Side chains at the interface of a minibinder and an SCP2 domain

The target is an SCP2 domain-containing protein from Cytophagales: MTAKEFLETVPPKVNPEENKDLNTALHFDLEDEQYTITVKEGVAELSEGLVGESEVTLKASPDNFVKIASGEMNPMTAMMFGKLKVSNPGAMMKYAKLLGFM

The starting design is a minibinder of 91 residues: GIEPYLKEYKKIAKKHKVDFYDIVEAFLRELEATPGLTEDELIKKANKFAVRIMEEYKKRYGGDDEAEFKFLLDLVKLIIRVVKDYLKKNN

Modelled complex:
Amino acid sequence: MTAKEFLETVPPKVNPEENKDLNTALHFDLEDEQYTITVKEGVAELSEGLVGESEVTLKASPDNFVKIASGEMNPMTAMMFGKLKVSNPGAMMKYAKLLGFM
Amino acid sequence: GIEPYLKEYKKIAKKHKVDFYDIVEAFLRELEATPGLTEDELIKKANKFAVRIMEEYKKRYGGDDEAEFKFLLDLVKLIIRVVKDYLKKNN
Repeated sequence: MTAKEFLETVPPKVNPEENKDLNTALHFDLEDEQYTITVKEGVAELSEGLVGESEVTLKASPDNFVKIASGEMNPMTAMMFGKLKVSNPGAMMKYAKLLGFM
Repeated sequence: GIEPYLKEYKKIAKKHKVDFYDIVEAFLRELEATPGLTEDELIKKANKFAVRIMEEYKKRYGGDDEAEFKFLLDLVKLIIRVVKDYLKKNN
């Protein structure tokens, strides 16, 4: 499973009825690959590139991102060893379920 | 020794009103007793530790994911220092 394939699974997981007030954007800066998940009134979409402004930016290599997404590497462990960097870890709590880590 | 890390852990535990002292002490003593671990071996041990803490947190204090996450972030900051110090000592 590639980083893009994992991220393509994210928008359908976001239930607009449960998240009607959610308006945000997440950037995924994966070295040579960049993606944005935009959520408008709970409707999530994936775009290529770092589109607009984000509330949270995640930085990792594509391989490490896939290891985290597959469960091979725990996100907390990844942060411990510099394999995952998050621009605002406190804000990431709001989106942990959206990303499938919790 | 590991006492400075345990002192810092106690502050974290008090802040978040949790107690995992035995689990944290056991992890730190295992690292102290096992010199020469590679980064990959440290990652495996840290992952087992993180999973165990997450499981015990849910068992003992479950029902508040936000509180759990805030605690885990503070714990991660401590473990980053432990790992950095371990790698410097064993270079």

The target site is a largely helical, hydrophobic patch formed by Met76, Met79, Met80, Phe81, Pro89 and Met93, with polar Asn74, Thr77, Lys83 and Lys97 alongside. From helix 3 of the starting binder, Leu42, Ile43 and Ala46 gather around target Phe81, and Asn47 hydrogen-bonds to target Thr77. Helix 4 lays a row of nonpolar side chains across the patch, and its Asp65 forms a salt bridge with target Lys97.

All structures and outcomes here are computed rather than measured, so real binding may differ. Each step is compared with the current lead, the best design up to that point.

Does N47L/V51N make the starting binder stickier to the target? Prediction: no, less sticky. In binder helix 3, Asn47 hydrogen-bonds to target Thr77, while Val51 only grazes target Asn74. The variant cannot be placed reliably on the target, so its contacts are unknown. A leucine side chain cannot supply that hydrogen bond, which may matter, but this step does not separate the two mutations.

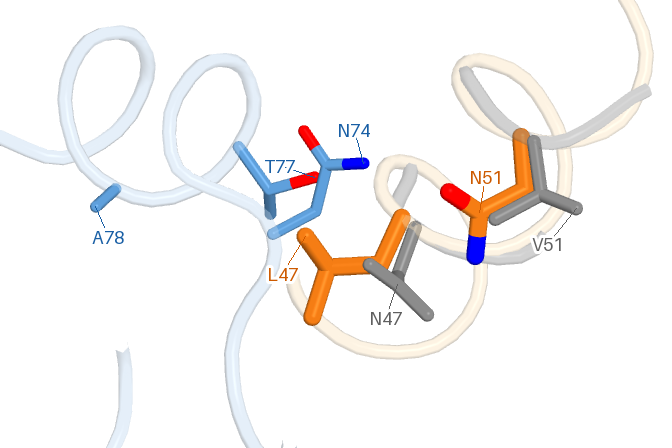
N47L/V51N is overlaid on the earlier design's pose, with old side chains gray, new ones orange, and target Asn74, Thr77 and Ala78 blue. Each close-up shows one of several predicted models, with close polar atoms joined by dashes; some don't hold up in repeat predictions, and the text doesn't count them.

Would you rate E39F as positive, negative or null for predicted affinity? Prediction: negative, most likely. Binder Glu39, in helix 3, lies just within reach of target Phe81 and Lys83. Phenylalanine offers a ring to the first but removes a negative charge near the second. That may be a poor trade, though the variant's placement is too uncertain to tell. The starting design remains the current lead.

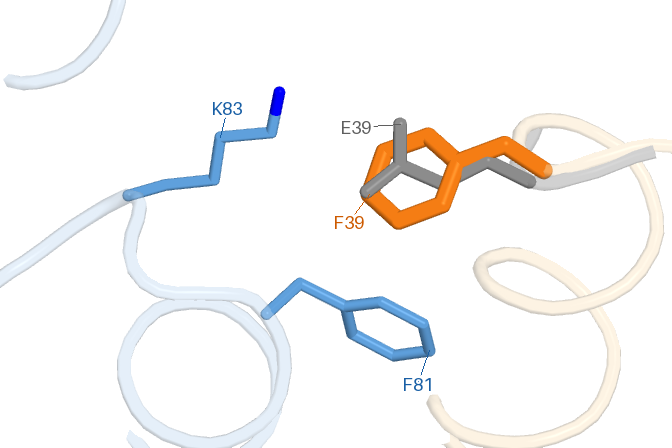
E39F is overlaid on the earlier design's pose beside target Phe81 and Lys83.

Would the I80S variant bind the target less well than the current lead? Prediction: no, it would bind far better. Binder Ile80, in helix 4, rests against target Met80. Serine keeps that contact and adds a hydrogen bond to the same residue's backbone, although binder Leu72 loses touch with target Met76. Even a greasy patch has polar backbone groups, and satisfying one plausibly explains the gain. I80S is carried forward.

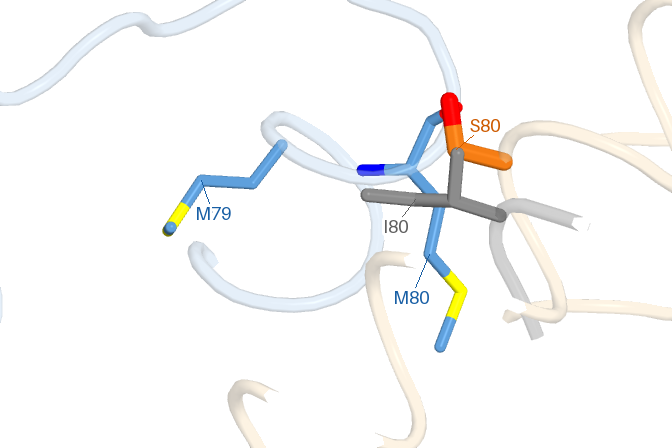
I80S is shown with target Met79 and Met80.

Does N47D/D65Y compromise recognition of the target? Prediction: no, recognition is essentially unaffected. Aspartate, close to asparagine in shape, preserves the hydrogen bond from binder position 47 to target Thr77, though the packing there lapses. In the current lead, Asp65 only brushes target Met93, and tyrosine finds no lasting partner. Neither mutation is kept.

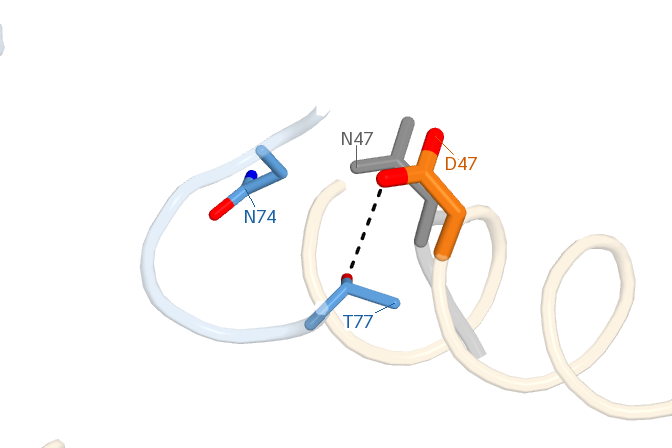
N47D is shown with target Asn74 and Thr77.

Does L73F make this binder stickier? Prediction: no, about equally sticky. Leucine and phenylalanine both lean on target Pro89 from helix 4, so the ring seems to add little. Elsewhere, binder Leu72 regains target Met76, while binder Glu39 trades a salt bridge with target Lys83 for packing against Phe81. The current lead stands.

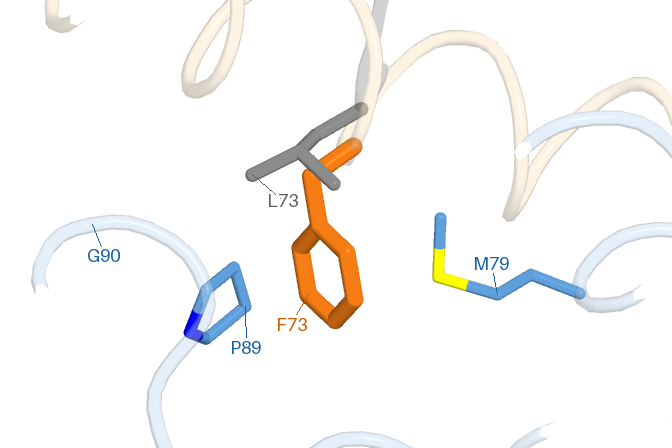
L73F is shown with target Met79, Pro89 and Gly90.

Is V51N alone positive, negative or null for predicted affinity? Prediction: positive, most likely. Where binder Val51 hardly reaches target Asn74, asparagine forms a hydrogen bond with it. Binder Ala50 also settles against that loop residue, and binder Leu72 against target Met76. An amide appears to suit this polar edge, which points suspicion at N47L in the first step, although the background differs. V51N joins the current lead.

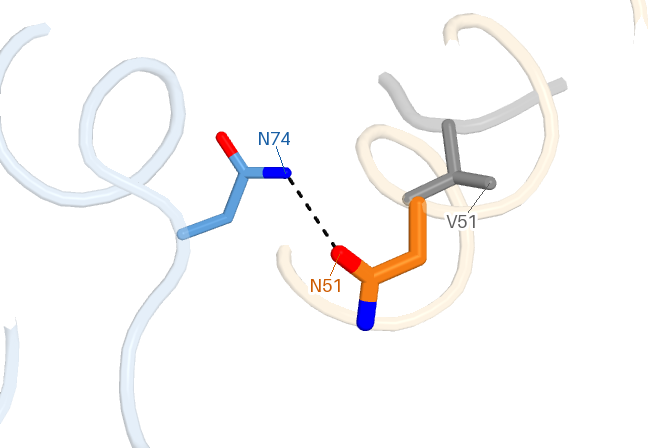
V51N is shown with target Asn74.

Would the A50M variant bind less well than the current lead? Prediction: no, about as well. Binder Ala50, in helix 3, touches target Asn74, whereas the longer methionine reaches target Met76 and Met80 instead. The new hydrophobic packing may simply offset what is given up. Alanine stays.

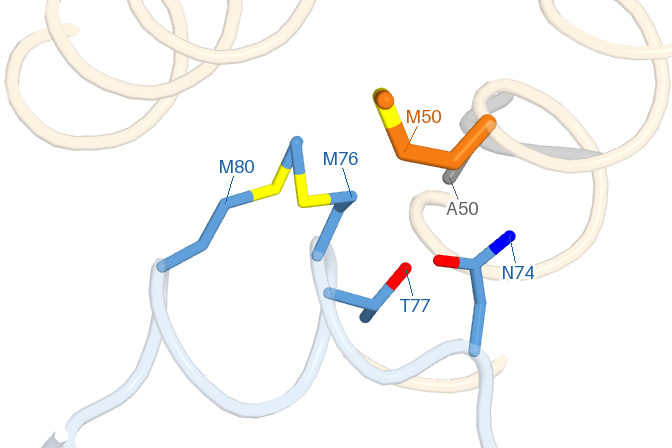
A50M is shown with target Asn74, Met76, Thr77 and Met80.

Does S80V compromise recognition of the target? Prediction: yes, recognition is compromised. Valine at binder position 80 still meets target Met80, but it has no hydroxyl to bond with the backbone. This supports the idea that serine's advantage over isoleucine comes from its hydrogen bond, and the binder keeps Ser80.

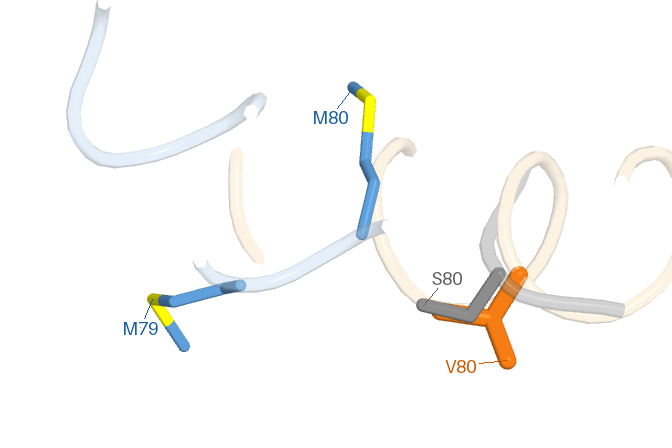
S80V is shown with target Met79 and Met80.

Does N47H make the binder stickier to the target? Prediction: no, far less sticky. In the current lead, Asn47 hydrogen-bonds to target Thr77 and to the backbone of target Glu72 and Asn74. Histidine lies against target Met73, Asn74 and Thr77 without making any of those bonds, and binder Ala50 parts from target Asn74. The bulkier ring probably cannot put its polar atoms where the amide does. The mutation is dropped.

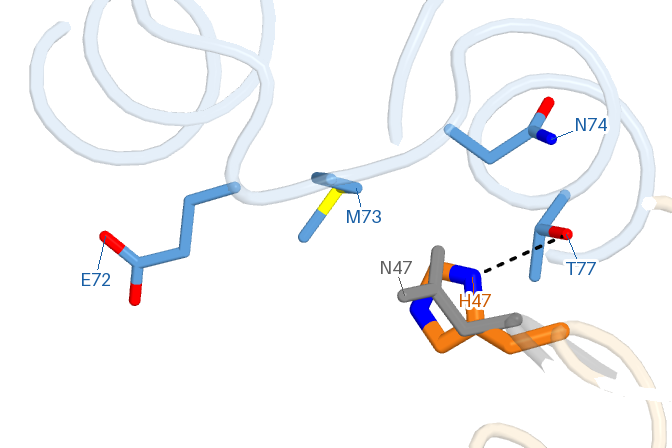
N47H is shown with target Glu72, Met73, Asn74 and Thr77.

How would you rate N47L/E68I for predicted affinity: positive, negative or null? Prediction: strongly negative, most likely. Leucine removes the amide linking binder position 47 to target Glu72, Asn74 and Thr77, while isoleucine replaces binder Glu68, a helix 4 residue that only skims target Met102. No dependable arrangement of the complex emerges. The missing amide is the likelier cause, but E68I may contribute, and neither is kept.

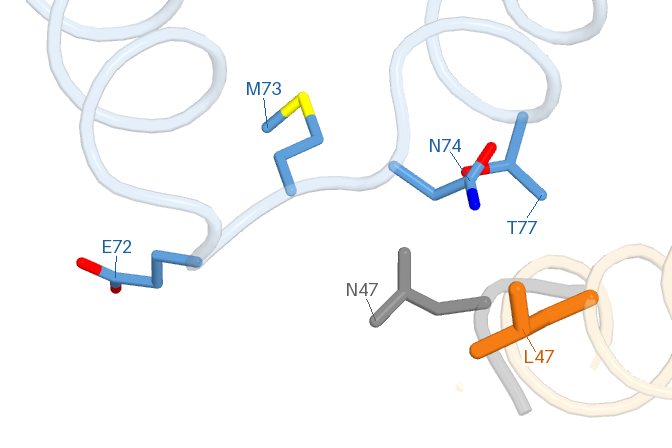
N47L is shown with target Glu72, Met73, Asn74 and Thr77.

Would the K7R/I79M variant bind less well than the current lead? Prediction: no, it would bind better. Binder position 7, in helix 1, has no stable target contact with either side chain. In helix 4, methionine meets target Met80 just as isoleucine does, but the surrounding fit shifts. Binder Ala50 and Leu75 pick up target Met76 as Leu72 releases it, and binder Val83 gains target Met80. A flexible methionine may help the surfaces settle together, though its effect is not isolated. Both mutations are carried forward.

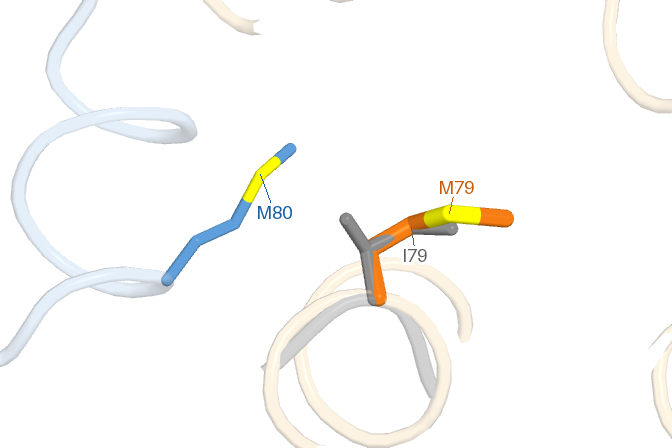
I79M is shown with target Met80.

Does A50M/F69L compromise recognition of the target? Prediction: no, recognition improves. Binder position 50 goes from touching target Asn74 and Met76 to covering Met76, Thr77 and Met80. In helix 4, position 69 keeps target Met93 and exchanges Met102 for Pro89. Nearby, binder Ala46 takes over from Phe49 against target Met80 but loses its backbone hydrogen bond to target Thr77, and binder Leu72 replaces Leu75 against target Met76. Since A50M alone is neutral in an earlier lead, the gain could come from F69L, the pairing or the changed background. Both join the current lead.

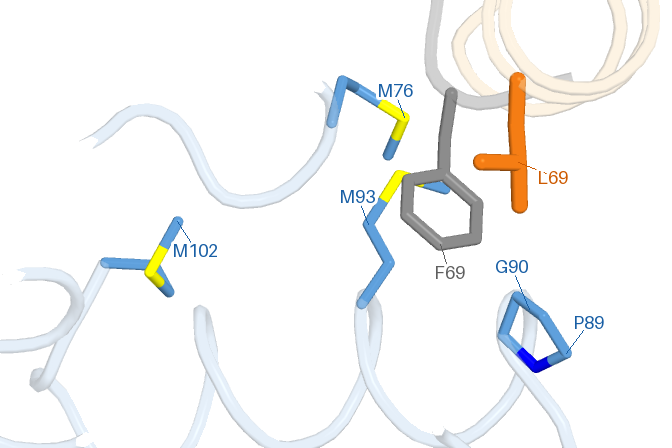
F69L is shown with target Met76, Pro89, Gly90, Met93 and Met102.

Does N47T make this binder stickier? Prediction: no, less sticky. Threonine preserves the hydrogen bond to target Thr77 but loses the one to the backbone of target Asn74, perhaps because its reach is shorter. Binder Met50 and Leu69 also lose target Thr77 and Pro89, respectively, and a new contact between binder Ile43 and target Lys83 apparently does not compensate. The binder keeps Asn47.

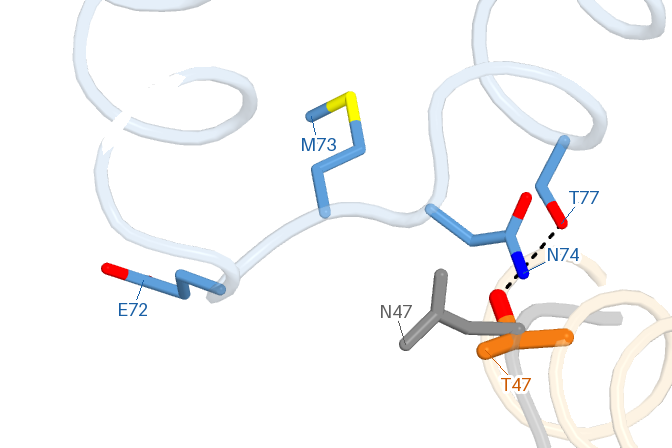
N47T is shown with target Glu72, Met73, Asn74 and Thr77.

Is F20L/N47D positive, negative or null for predicted affinity? Prediction: null, most likely. Binder position 20 lies in a loop and has no persistent target contact before or after. Aspartate at 47 retains the hydrogen bonds to target Thr77 and the Asn74 backbone, although binder Met50 slips off Thr77. Shape and hydrogen bonding seem to count for more here than charge. The current lead is unchanged.

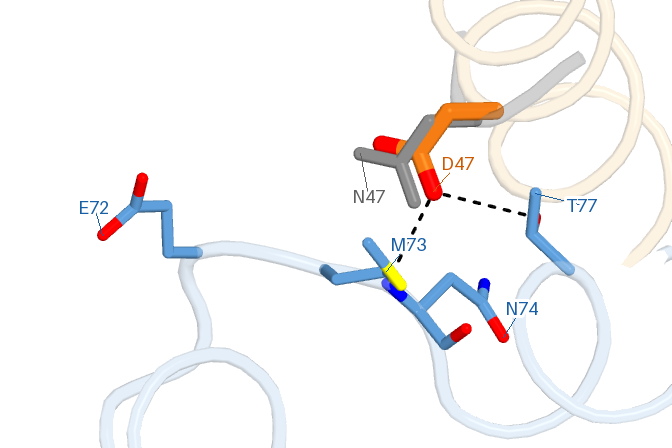
N47D is shown with target Glu72, Met73, Asn74 and Thr77.

Would the V83F variant bind less well than the current lead? Prediction: yes, less well. Binder Val83, in helix 4, already touches target Met80 and Phe81, and phenylalanine finds no further partner. Across in helix 3, binder Ala46 and Asn47 gain contacts with target Thr77, while Ala46 loses target Met80 and binder Met50 loses Thr77. The large ring may be nudging a snug interface out of position. Valine stays.

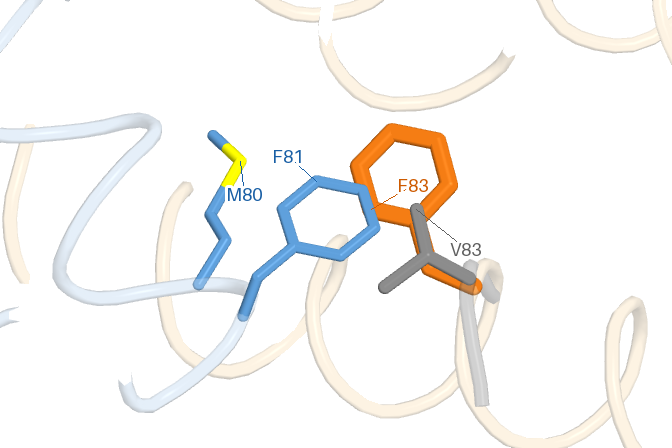
V83F is shown with target Met80 and Phe81.

Does D65W compromise recognition of the target? Prediction: no, recognition is about the same. In the current lead, Asp65 forms a salt bridge with target Lys97. Tryptophan instead spreads over target Met93, Lys94 and Lys97, while binder Leu69 loses Met93. The added packing seems to balance these losses, and the mutation is not adopted.

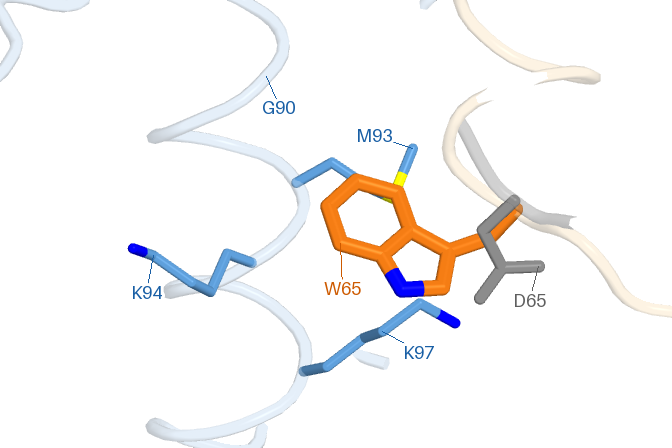
D65W is shown with target Gly90, Met93, Lys94 and Lys97.

Does M50L make the binder stickier to the target? Prediction: no, less sticky. Leucine touches the same target residues as methionine, Met76, Thr77 and Met80, so look at the neighbours. Binder Asn47 and Asn51 both lose their hydrogen bonds to target Asn74, and binder Leu69 leaves target Pro89, though binder Leu73 gains target Met76. The branched side chain may hold helix 3 less comfortably against the target loop. Methionine stays.

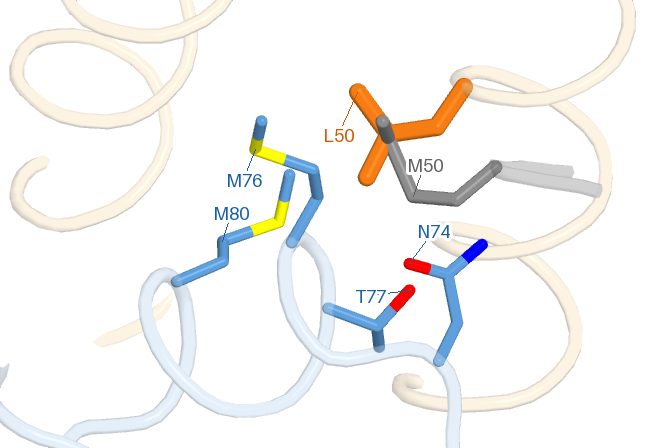
M50L is shown with target Asn74, Met76, Thr77 and Met80.

Would you call N47D/L69Y positive, negative or null for predicted affinity? Prediction: negative, most likely. Binder Asp47 keeps the hydrogen bonds of asparagine and adds packing against target Met73, Asn74 and Thr77. Binder Tyr69 retains target Pro89 and Met93, adds Met76 and Met102, and bonds to the Pro89 backbone. Only the contact of binder Met50 with target Thr77 disappears, so the contacts do not explain the result. N47D is tolerated in other pairs, which makes tyrosine the likelier cause. Neither is kept.

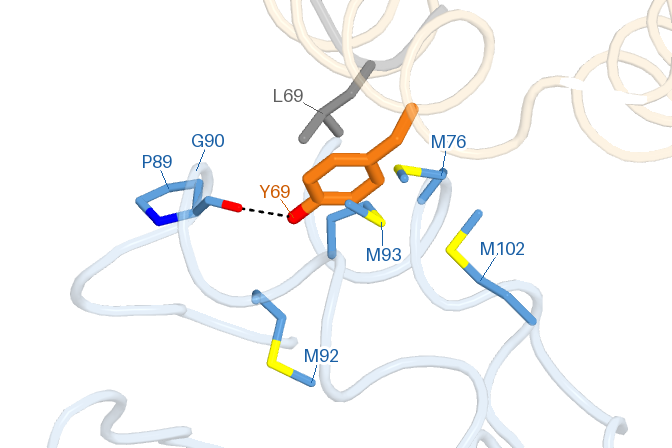
L69Y is shown with target Met76, Pro89, Gly90, Met92, Met93 and Met102.

Would the S80F variant bind less well than the current lead? Prediction: yes, less well. Phenylalanine still rests on target Met80 but gives up the hydrogen bond to its backbone, and binder Glu39 loses contact with target Phe81. As with isoleucine and valine, nonpolar packing seems a poor substitute for the hydroxyl. Serine stays.

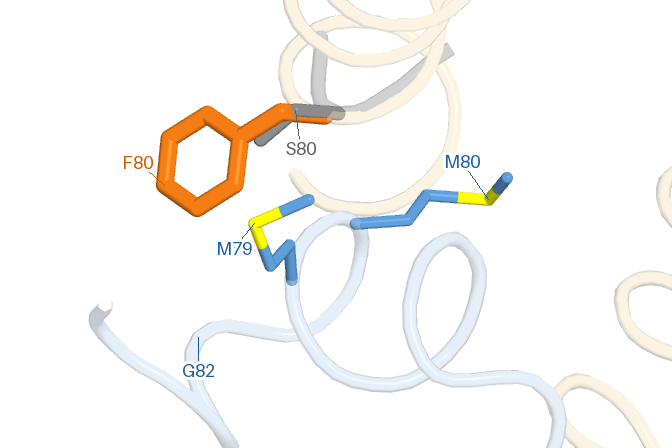
S80F is shown with target Met79, Met80 and Gly82.

The best design overall carries K7R/A50M/V51N/F69L/I79M/I80S. Its interface is modelled with confidence, and it is predicted to bind far better than the starting design.

Its sequence is: GIEPYLREYKKIAKKHKVDFYDIVEAFLRELEATPGLTEDELIKKANKFMNRIMEEYKKRYGGDDEAELKFLLDLVKLMSRVVKDYLKKNN

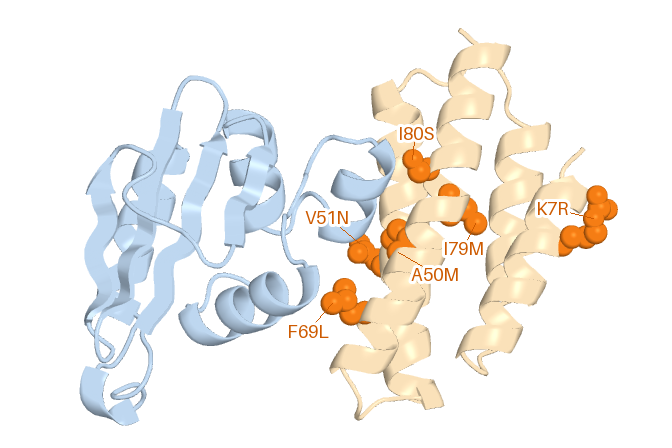
The whole final complex shows the target in pale blue and the binder in pale orange, with side chains that differ from the start as orange spheres.

What, then, does this target want from a binder? The predictions favor a hydrophobic face on two helices, with precisely placed hydrogen bonds. The clearest preferences are serine at binder position 80, reaching the backbone of target Met80, and asparagine at 47, linking target Thr77 and the Asn74 backbone. Aspartate appears to be an acceptable stand-in at 47, though it is seen only in pairs of mutations. Asparagine at binder position 51 adds another bond to target Asn74.

Around these, the predictions favor aliphatic or flexible side chains. Binder Leu42, Ile43, Ala46 and Val83 surround target Phe81. Binder Met50, Leu72, Val76 and Met79 cover the patch around target Met76 and Met80, while binder Leu69 and Leu73 meet target Pro89. The methionines at 50 and 79 and the leucine at 69 arrive in paired mutations, so their individual worth is uncertain. At the edges, binder Glu39 and Asp65 pair with target Lys83 and Lys97, respectively.

The predictions argue against nonpolar residues at binder position 80, histidine, threonine and probably leucine at 47, leucine at 50, phenylalanine at 39 or 83, and probably tyrosine at 69. Aromatic rings at 65 and 73 are tolerated without gain. On this methionine-rich surface, a well-placed hydrogen bond is expected to do more for binding than extra bulk.